# Side-chain swaps in a minibinder against a Metallosphaera DUF2283 protein

The starting design is a helical minibinder of 71 residues that lies across the strands and neighboring loops of a DUF2283 domain-containing protein from Metallosphaera. All structures and binding outcomes here come from computation, not experiment.

Target: MQISNDFLKTMIRGTCKPYEGNQVVCLSEDVPIKDDPEILVEVDREDNNVLLRHIILDDEENSLYVEHFIDRDFLNVLERTNRVIILFVNERGEVLKRIAVTLTSEDVQTLRREMRLGIE

Starting design: SRTKRDRLMAAEEAAEVRAFLEGLIRRAGLTPALLAIFRNTVARNLEYPGMSPKRRARYERVYGVAEELLA

The predicted pose of the binder on its target:
């Protein structure tokens, strides 16, 4: 599978953007190491940015995260589905890793609520 | 979803960031290669327009410490 160059030109390196259907493209080669990584999505209430985070190093007390800003249109995707496919893609449009994530109804409701509070 | 403490982004001073990263180097296998990858992800985030001054300051602090540790 290859992501078109026209789509990639709309992206900032290291960020994520909704693509076709339930797919989200992340323009980054810094992929999760684990086969079924924990993916966290949260809202920064200071600037209303949406962040996708995954752990790249973990010990019992602390975690080191890589973070990606997500285009806010992501919440429109969540209105239609809670099953999201995250595609880590290089600058040539090649898919390096594909991760299926199912957000709980609680997670989706939490994200929507936090976005509304940040807007209001 | 699971909330995990993000001590690095909560740190308000470079010394706290340094202690955290040095701890991971010692205990958890934060190699120079992995630290360089992490630094590069922070550098890319700094290019994002529209982040808050507080988040930018946190990323700049983290970037600076990572650079010092890699030097």
């Amino acid at each position: 599978m290859q992501i078109s160059n026209d789509f990639l030109k709309t992206m900032i390196r290291g960020t994520c953007k909704p693509y076709e259907g339930n797919q989200v493209v992340c323009l980054s080669e810094d992929v999760p190491i684990k086969d079924d990584p924990e993916i966290l999505v949260e809202v920064d209430r200071e600037d209303n940015n949406v962040l996708l985070r995954h752990i790249i190093l973990d010990d019992e007390e602390n975690s080191l995260y890589v973070e990606h800003f997500i285009d806010r249109d992501f919440l429109n995707v969540l209105e239609r589905t809670n099953r999201v496919i995250i595609l880590f893609v290089n600058e040539r449009g090649e898919v390096l890793k594909r991760i299926a994530v199912t957000l709980t109804s609680e997670d989706v409701q939490t994200l929507r609520r936090e976005m509304r509070l940040g807007i209001e | 979803s699971r909330t995990k403490r993000d001590r690095l982004m909560a740190a308000e001073e470079a010394a706290e960031v340094r202690a955290f990263l040095e701890g991971l180097i010692r205990r958890a296998g934060l190699t120079p290669a992995l630290l360089a990858i992490f630094r590069n992800t922070v550098a890319r985030n700094l290019e994002y327009p529209g982040m808050s001054p507080k988040r930018r300051a946190r990323y700049e602090r983290v970037y600076g410490v990572a650079e010092e540790l890699l030097a």

The binder's Leu24, Leu30, Leu34 and Phe38 cover a hydrophobic patch formed by target Ile56, Leu57 and Leu64. Binder Asn45, Tyr48, Met51, Arg55 and Tyr59 gather around target Phe69, and salt bridges flank both regions. Each design below is made from the best so far, the incumbent, and compared with it.

## R7Q+A28D+L34D

Would this design bind better or worse than the incumbent? Far worse, by prediction. Binder Arg7 hydrogen-bonds to target Asn62, while binder Ala28 and Leu34 rest against target Leu57. None of their replacements holds a steady contact, and the binder shifts. Carboxylates plausibly suit the hydrophobic patch poorly, though no swap is tested alone.

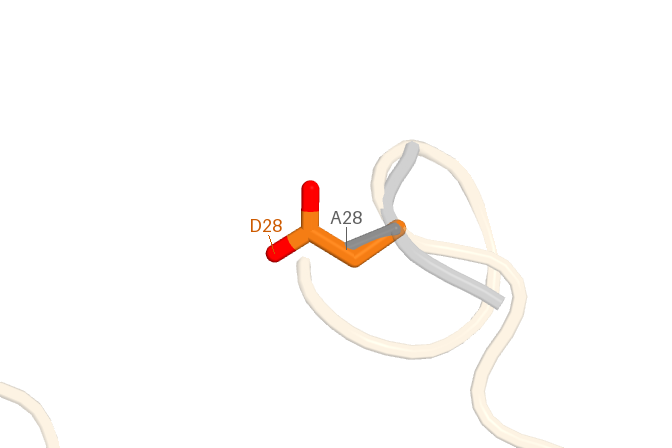
A28D is shown with the old binder laid onto the new pose, old side chain gray and new orange; target residues, blue in close-ups, are too distant to appear. The close-ups each come from a single predicted structure, whose polar contacts are dashed; the discussion ignores those that don't recur across predictions.

## R27H+T41W+Y48W

Where does this design land relative to the incumbent? Far below it in predicted binding. The swaps alter the binder's salt bridge to target Asp59, its small side chain against target Val66, and its ring beside target Phe69. Tryptophan may be too bulky, but no reliable bound arrangement emerges to show the cause.

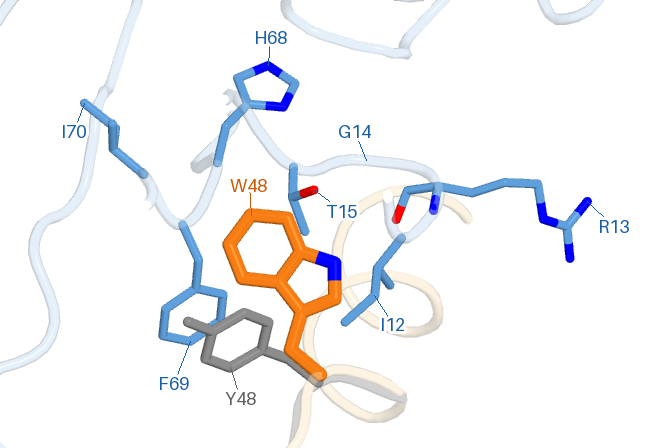
Y48W is laid onto the earlier pose, near target Ile12, Thr15 and Phe69.

## R5K+L30F+M51Y

How does this combination rate as a change to binding? Very harmful, the prediction says. Binder Arg5 only grazes the target, but Leu30 fits against target Leu57 and Leu64, and Met51 against target Phe69. Rigid rings may fit poorly where these aliphatic chains sit, although the new complex is too uncertain to tell.

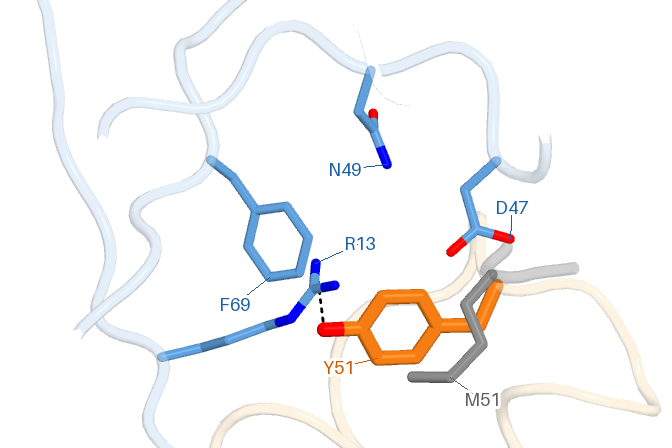
M51Y appears with target Arg13, Asp47, Asn49 and Phe69.

## S1L+L30M+T41D

Do these swaps impair binding? Yes, predicted binding suffers severely, and the binder finds no dependable placement. In the incumbent, Ser1 has no lasting contact, Leu30 meets the hydrophobic patch, and Thr41 touches target Val66. Charge beside that valine is a reasonable suspect, but this design cannot single it out.

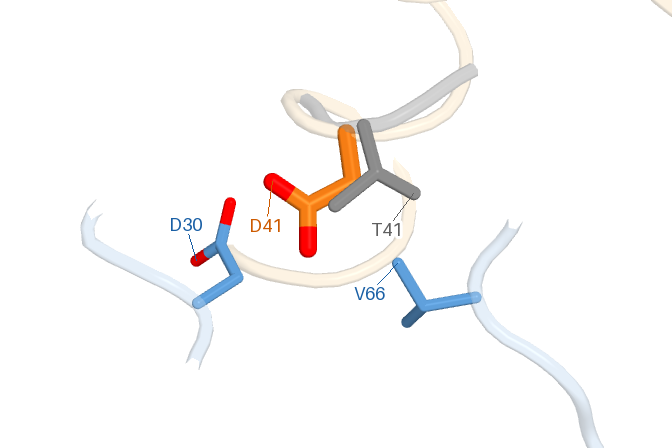
T41D is overlaid on the earlier pose beside target Asp30 and Val66.

## I37K

Is the I37K design a stronger binder than the incumbent, or a weaker one? A stronger one, as modelled. On the binder's third helix, Ile37 sets a hydrocarbon against target Asp30. Lysine keeps that contact, adds a salt bridge to it and reaches target Pro32, apparently a better match for this acidic loop. Binder Arg44 also gains a hydrogen bond to the backbone of target Glu29. I37K is carried forward.

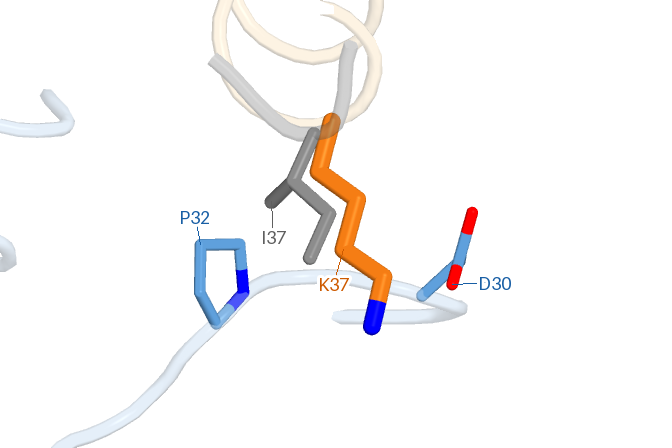
I37K is shown with target Asp30 and Pro32.

## R27N

Would the R27N design bind better or worse than the incumbent? Worse, according to the prediction. Arg27, on the binder's second helix, forms a salt bridge with target Asp59. The shorter, neutral asparagine makes no stable contact, suggesting that reach and positive charge matter here.

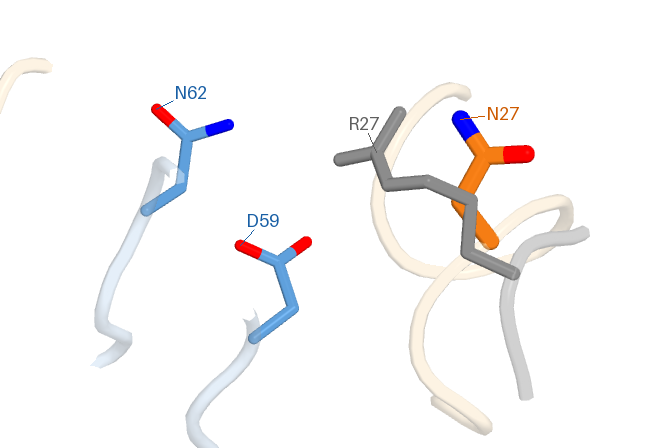
R27N is shown with target Asp59 and Asn62.

## R7Q+L34Q+N45Q

Where does this design fall against the incumbent? Far below it in computed binding, with no trustworthy pose. Binder Arg7 makes only glancing contact beforehand, whereas Leu34 lies against target Pro32 and Leu57, and Asn45 hydrogen-bonds to the backbone of target Glu67. Added polarity at 34 or added length at 45 could be responsible.

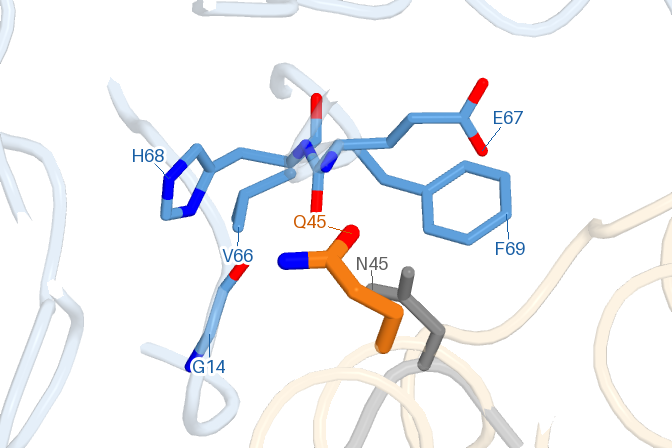
N45Q is placed on the earlier pose near target Glu67, His68 and Phe69.

## L34D+K37T+M51L

How do these swaps rate for binding? Strongly harmful, by prediction. Binder Asp34 touches target Ile33 in place of Pro32 and Leu57. Binder Thr37 still meets target Asp30 but lacks the salt bridge, and Leu51 stays against target Phe69. Losing hydrophobic cover and a charge pair together may explain the drop.

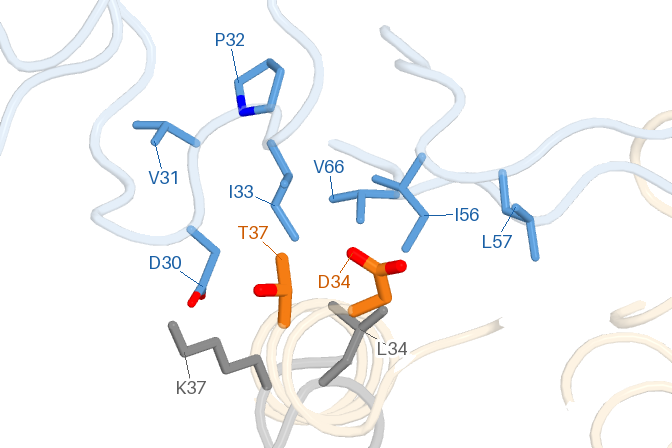
K37T+L34D is shown with target Asp30, Pro32, Ile33 and Leu57.

## G29L+N45D+R55N

Does this combination impair binding? Yes, greatly in the prediction, and the binder's position becomes uncertain. Binder Gly29 only skims target Leu57, Asn45 bonds to the backbone of target Glu67, and Arg55 pairs with target Asp44, Asp47 and Glu67. Removing a positive charge and adding a negative one probably suits this acidic surface badly, though replacing a loop glycine could also strain the binder.

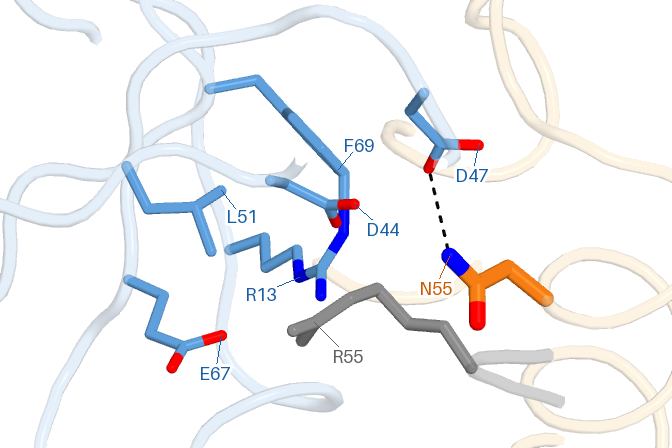
R55N appears among target Asp44, Asp47, Glu67 and Phe69.

## R5M

Which describes the R5M design, stronger or weaker? Neither; it is expected to bind about equally. Arg5, on the binder's first helix, brushes target Glu61, Asn62 and Ser63, and methionine brushes only Ser63. There seems little to lose or gain, and the incumbent stays.

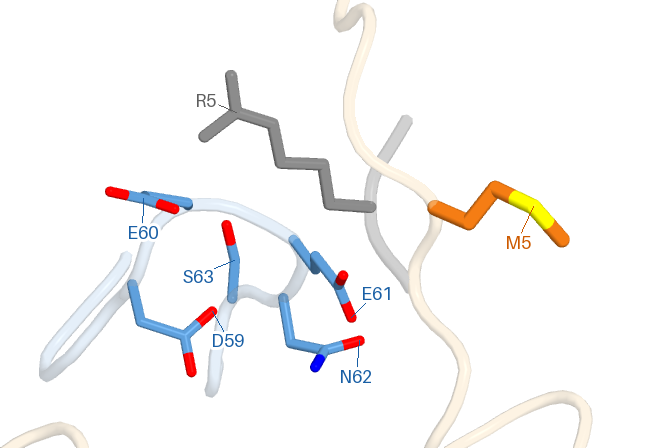
R5M is shown near target Glu61, Asn62 and Ser63.

## R5M+R27H+Y48F

Would this design bind better or worse than the incumbent? Worse, as computed. Binder Met5 now nestles against target residues including Leu40, Ile55 and Tyr65. However, binder His27 loses the salt bridge to target Asp59, and Phe48 trades target Ile12 for Asn49. The lost bridge echoes R27N, but the missing tyrosine hydroxyl may contribute too.

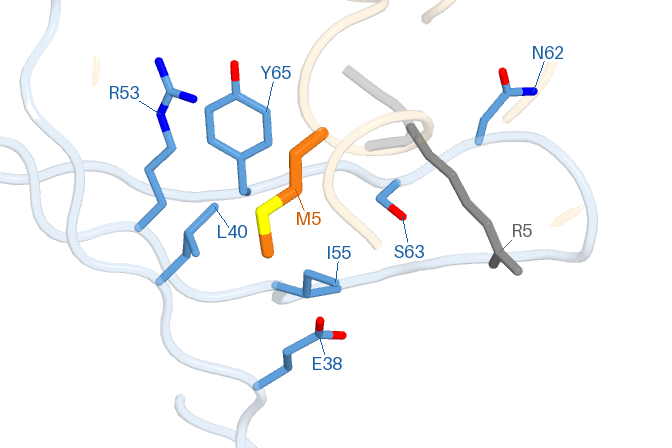
R5M is shown with target Glu38, Leu40, Arg53, Ile55 and Tyr65.

## T41D

Where does T41D alone land relative to the incumbent? Far below it in predicted binding. Binder Thr41 sits against target Val31 and Val66, while aspartate retains only Val66. The likely cost is stripping water from a carboxylate beside nonpolar side chains that offer no compensating charge.

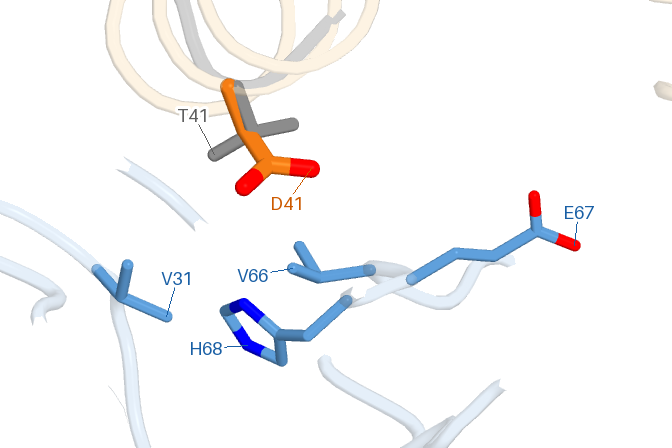
T41D is shown with target Val31, Val66, Glu67 and His68.

## A11L+T41S+R44Y

How does this set rate as a change to binding? Beneficial, the prediction says. Binder position 11 has no steady contact before or after, and Ser41 keeps both target valines. Binder Arg44 sits near the like-charged target Arg13, whereas tyrosine lies against target Arg13, Gly14, Glu29 and Val31 and preserves the hydrogen bond to the Glu29 backbone.

Trading repulsion for close contact is a plausible explanation, though no swap is isolated. Binder Asn40 also gains a hydrogen bond to the backbone of target Asp30, while binder Lys37 loses its salt bridge and reaches target Val31. All three swaps are carried forward.

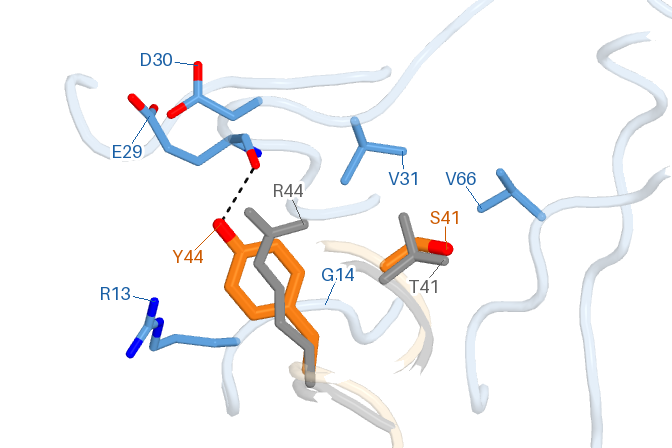
R44Y+T41S is shown with target Arg13, Gly14, Glu29, Val31 and Val66.

## K37F

Does K37F impair binding? Yes, modelled binding weakens. Binder Lys37 runs along target Asp30, Val31 and Pro32. Phenylalanine keeps Val31 but otherwise turns to target Glu29, Ile56 and Val66, and binder Asn40 loses its hydrogen bond. Since lysine outperforms both isoleucine and phenylalanine, this loop seems to prefer a flexible chain with a charged tip, even without a salt bridge.

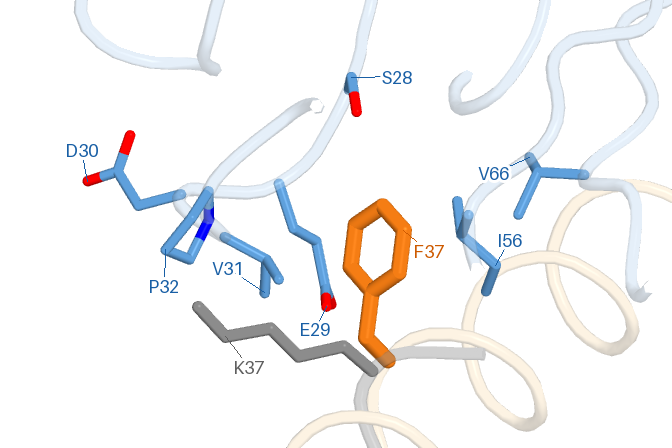
K37F is shown with target Glu29, Asp30, Val31, Pro32, Ile56 and Val66.

## R58Y

Is the R58Y design stronger or weaker than the incumbent? Stronger, by prediction. Arg58, on the binder's fourth helix, pairs with target Glu46, whereas tyrosine merely grazes target Glu67. Binder Lys54 also loses its bridge to Glu46. Far along the chain, binder Lys4 gains a salt bridge to target Asp58 and a hydrogen bond to the backbone of target Asp59. The local contacts do not explain the gain. R58Y is carried forward.

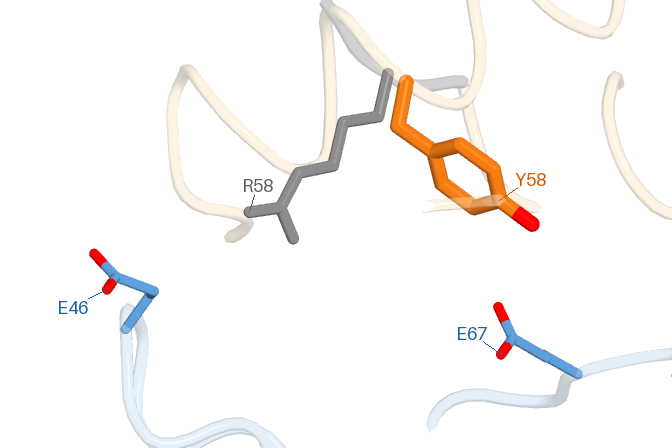
R58Y is shown with target Glu46 and Glu67.

## Y44R+N45Q+Y48W

Would this design bind better or worse than the incumbent? Far worse, as predicted. Binder Gln45 adds hydrogen bonds to the target backbone, and Trp48 adds contact with target Asn49. Yet binder Arg44 again faces target Arg13 and lacks tyrosine's bond to Glu29, while binder Lys37 and Asn40 let go of target Asp30. Repulsion or extra bulk may loosen the hold on that loop; new contacts alone do not make a better design.

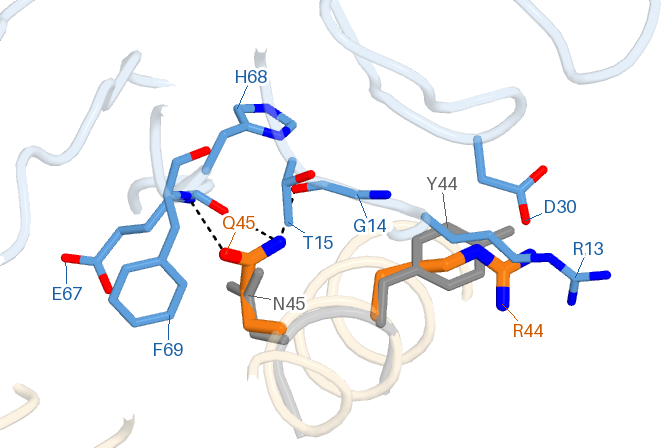
Y44R+N45Q is shown with target Arg13, Gly14, Asp30, Glu67 and Phe69.

## What this target wants

The best design overall carries A11L+I37K+T41S+R44Y+R58Y. Its predicted binding is far better than the starting design's, and its interface is modelled with confidence.

Final design: SRTKRDRLMALEEAAEVRAFLEGLIRRAGLTPALLAKFRNSVAYNLEYPGMSPKRRAYYERVYGVAEELLA

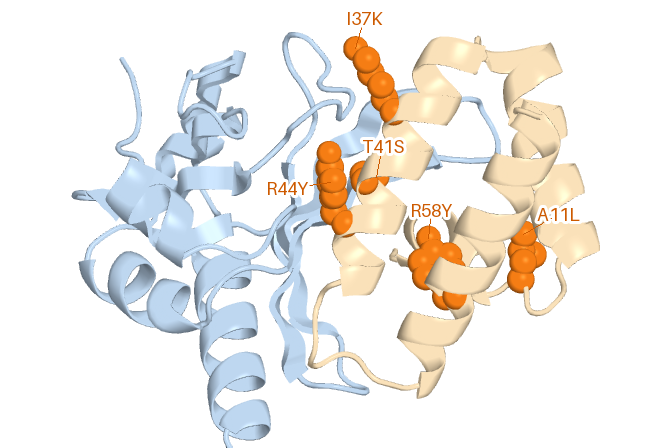
The final complex shows the target in pale blue and the binder in pale orange, with side chains that differ from the start as orange spheres.

The predictions favor hydrophobic side chains at binder positions 24, 30, 34 and 38, over target Ile56, Leu57 and Leu64. They also favor keeping binder Asn45, Tyr48, Met51, Arg55 and Tyr59 around target Phe69, with Arg55 pairing with nearby acids. Support for both groups comes from contacts and combined swaps only.

Single swaps favor arginine at binder position 27, facing target Asp59, lysine at 37, along the target's Asp30 loop, and tyrosine at 58, for unclear reasons. Position 41 appears to need a small, uncharged residue such as serine or threonine, and tyrosine at 44 looks preferable to arginine beside target Arg13.

The predictions disfavor aspartate against the target's valines, loss of the salt bridge at binder position 27, and purely hydrophobic residues at 37. More tentatively, they disfavor polar residues at 34 and bulkier side chains at 30, 41, 45 and 48.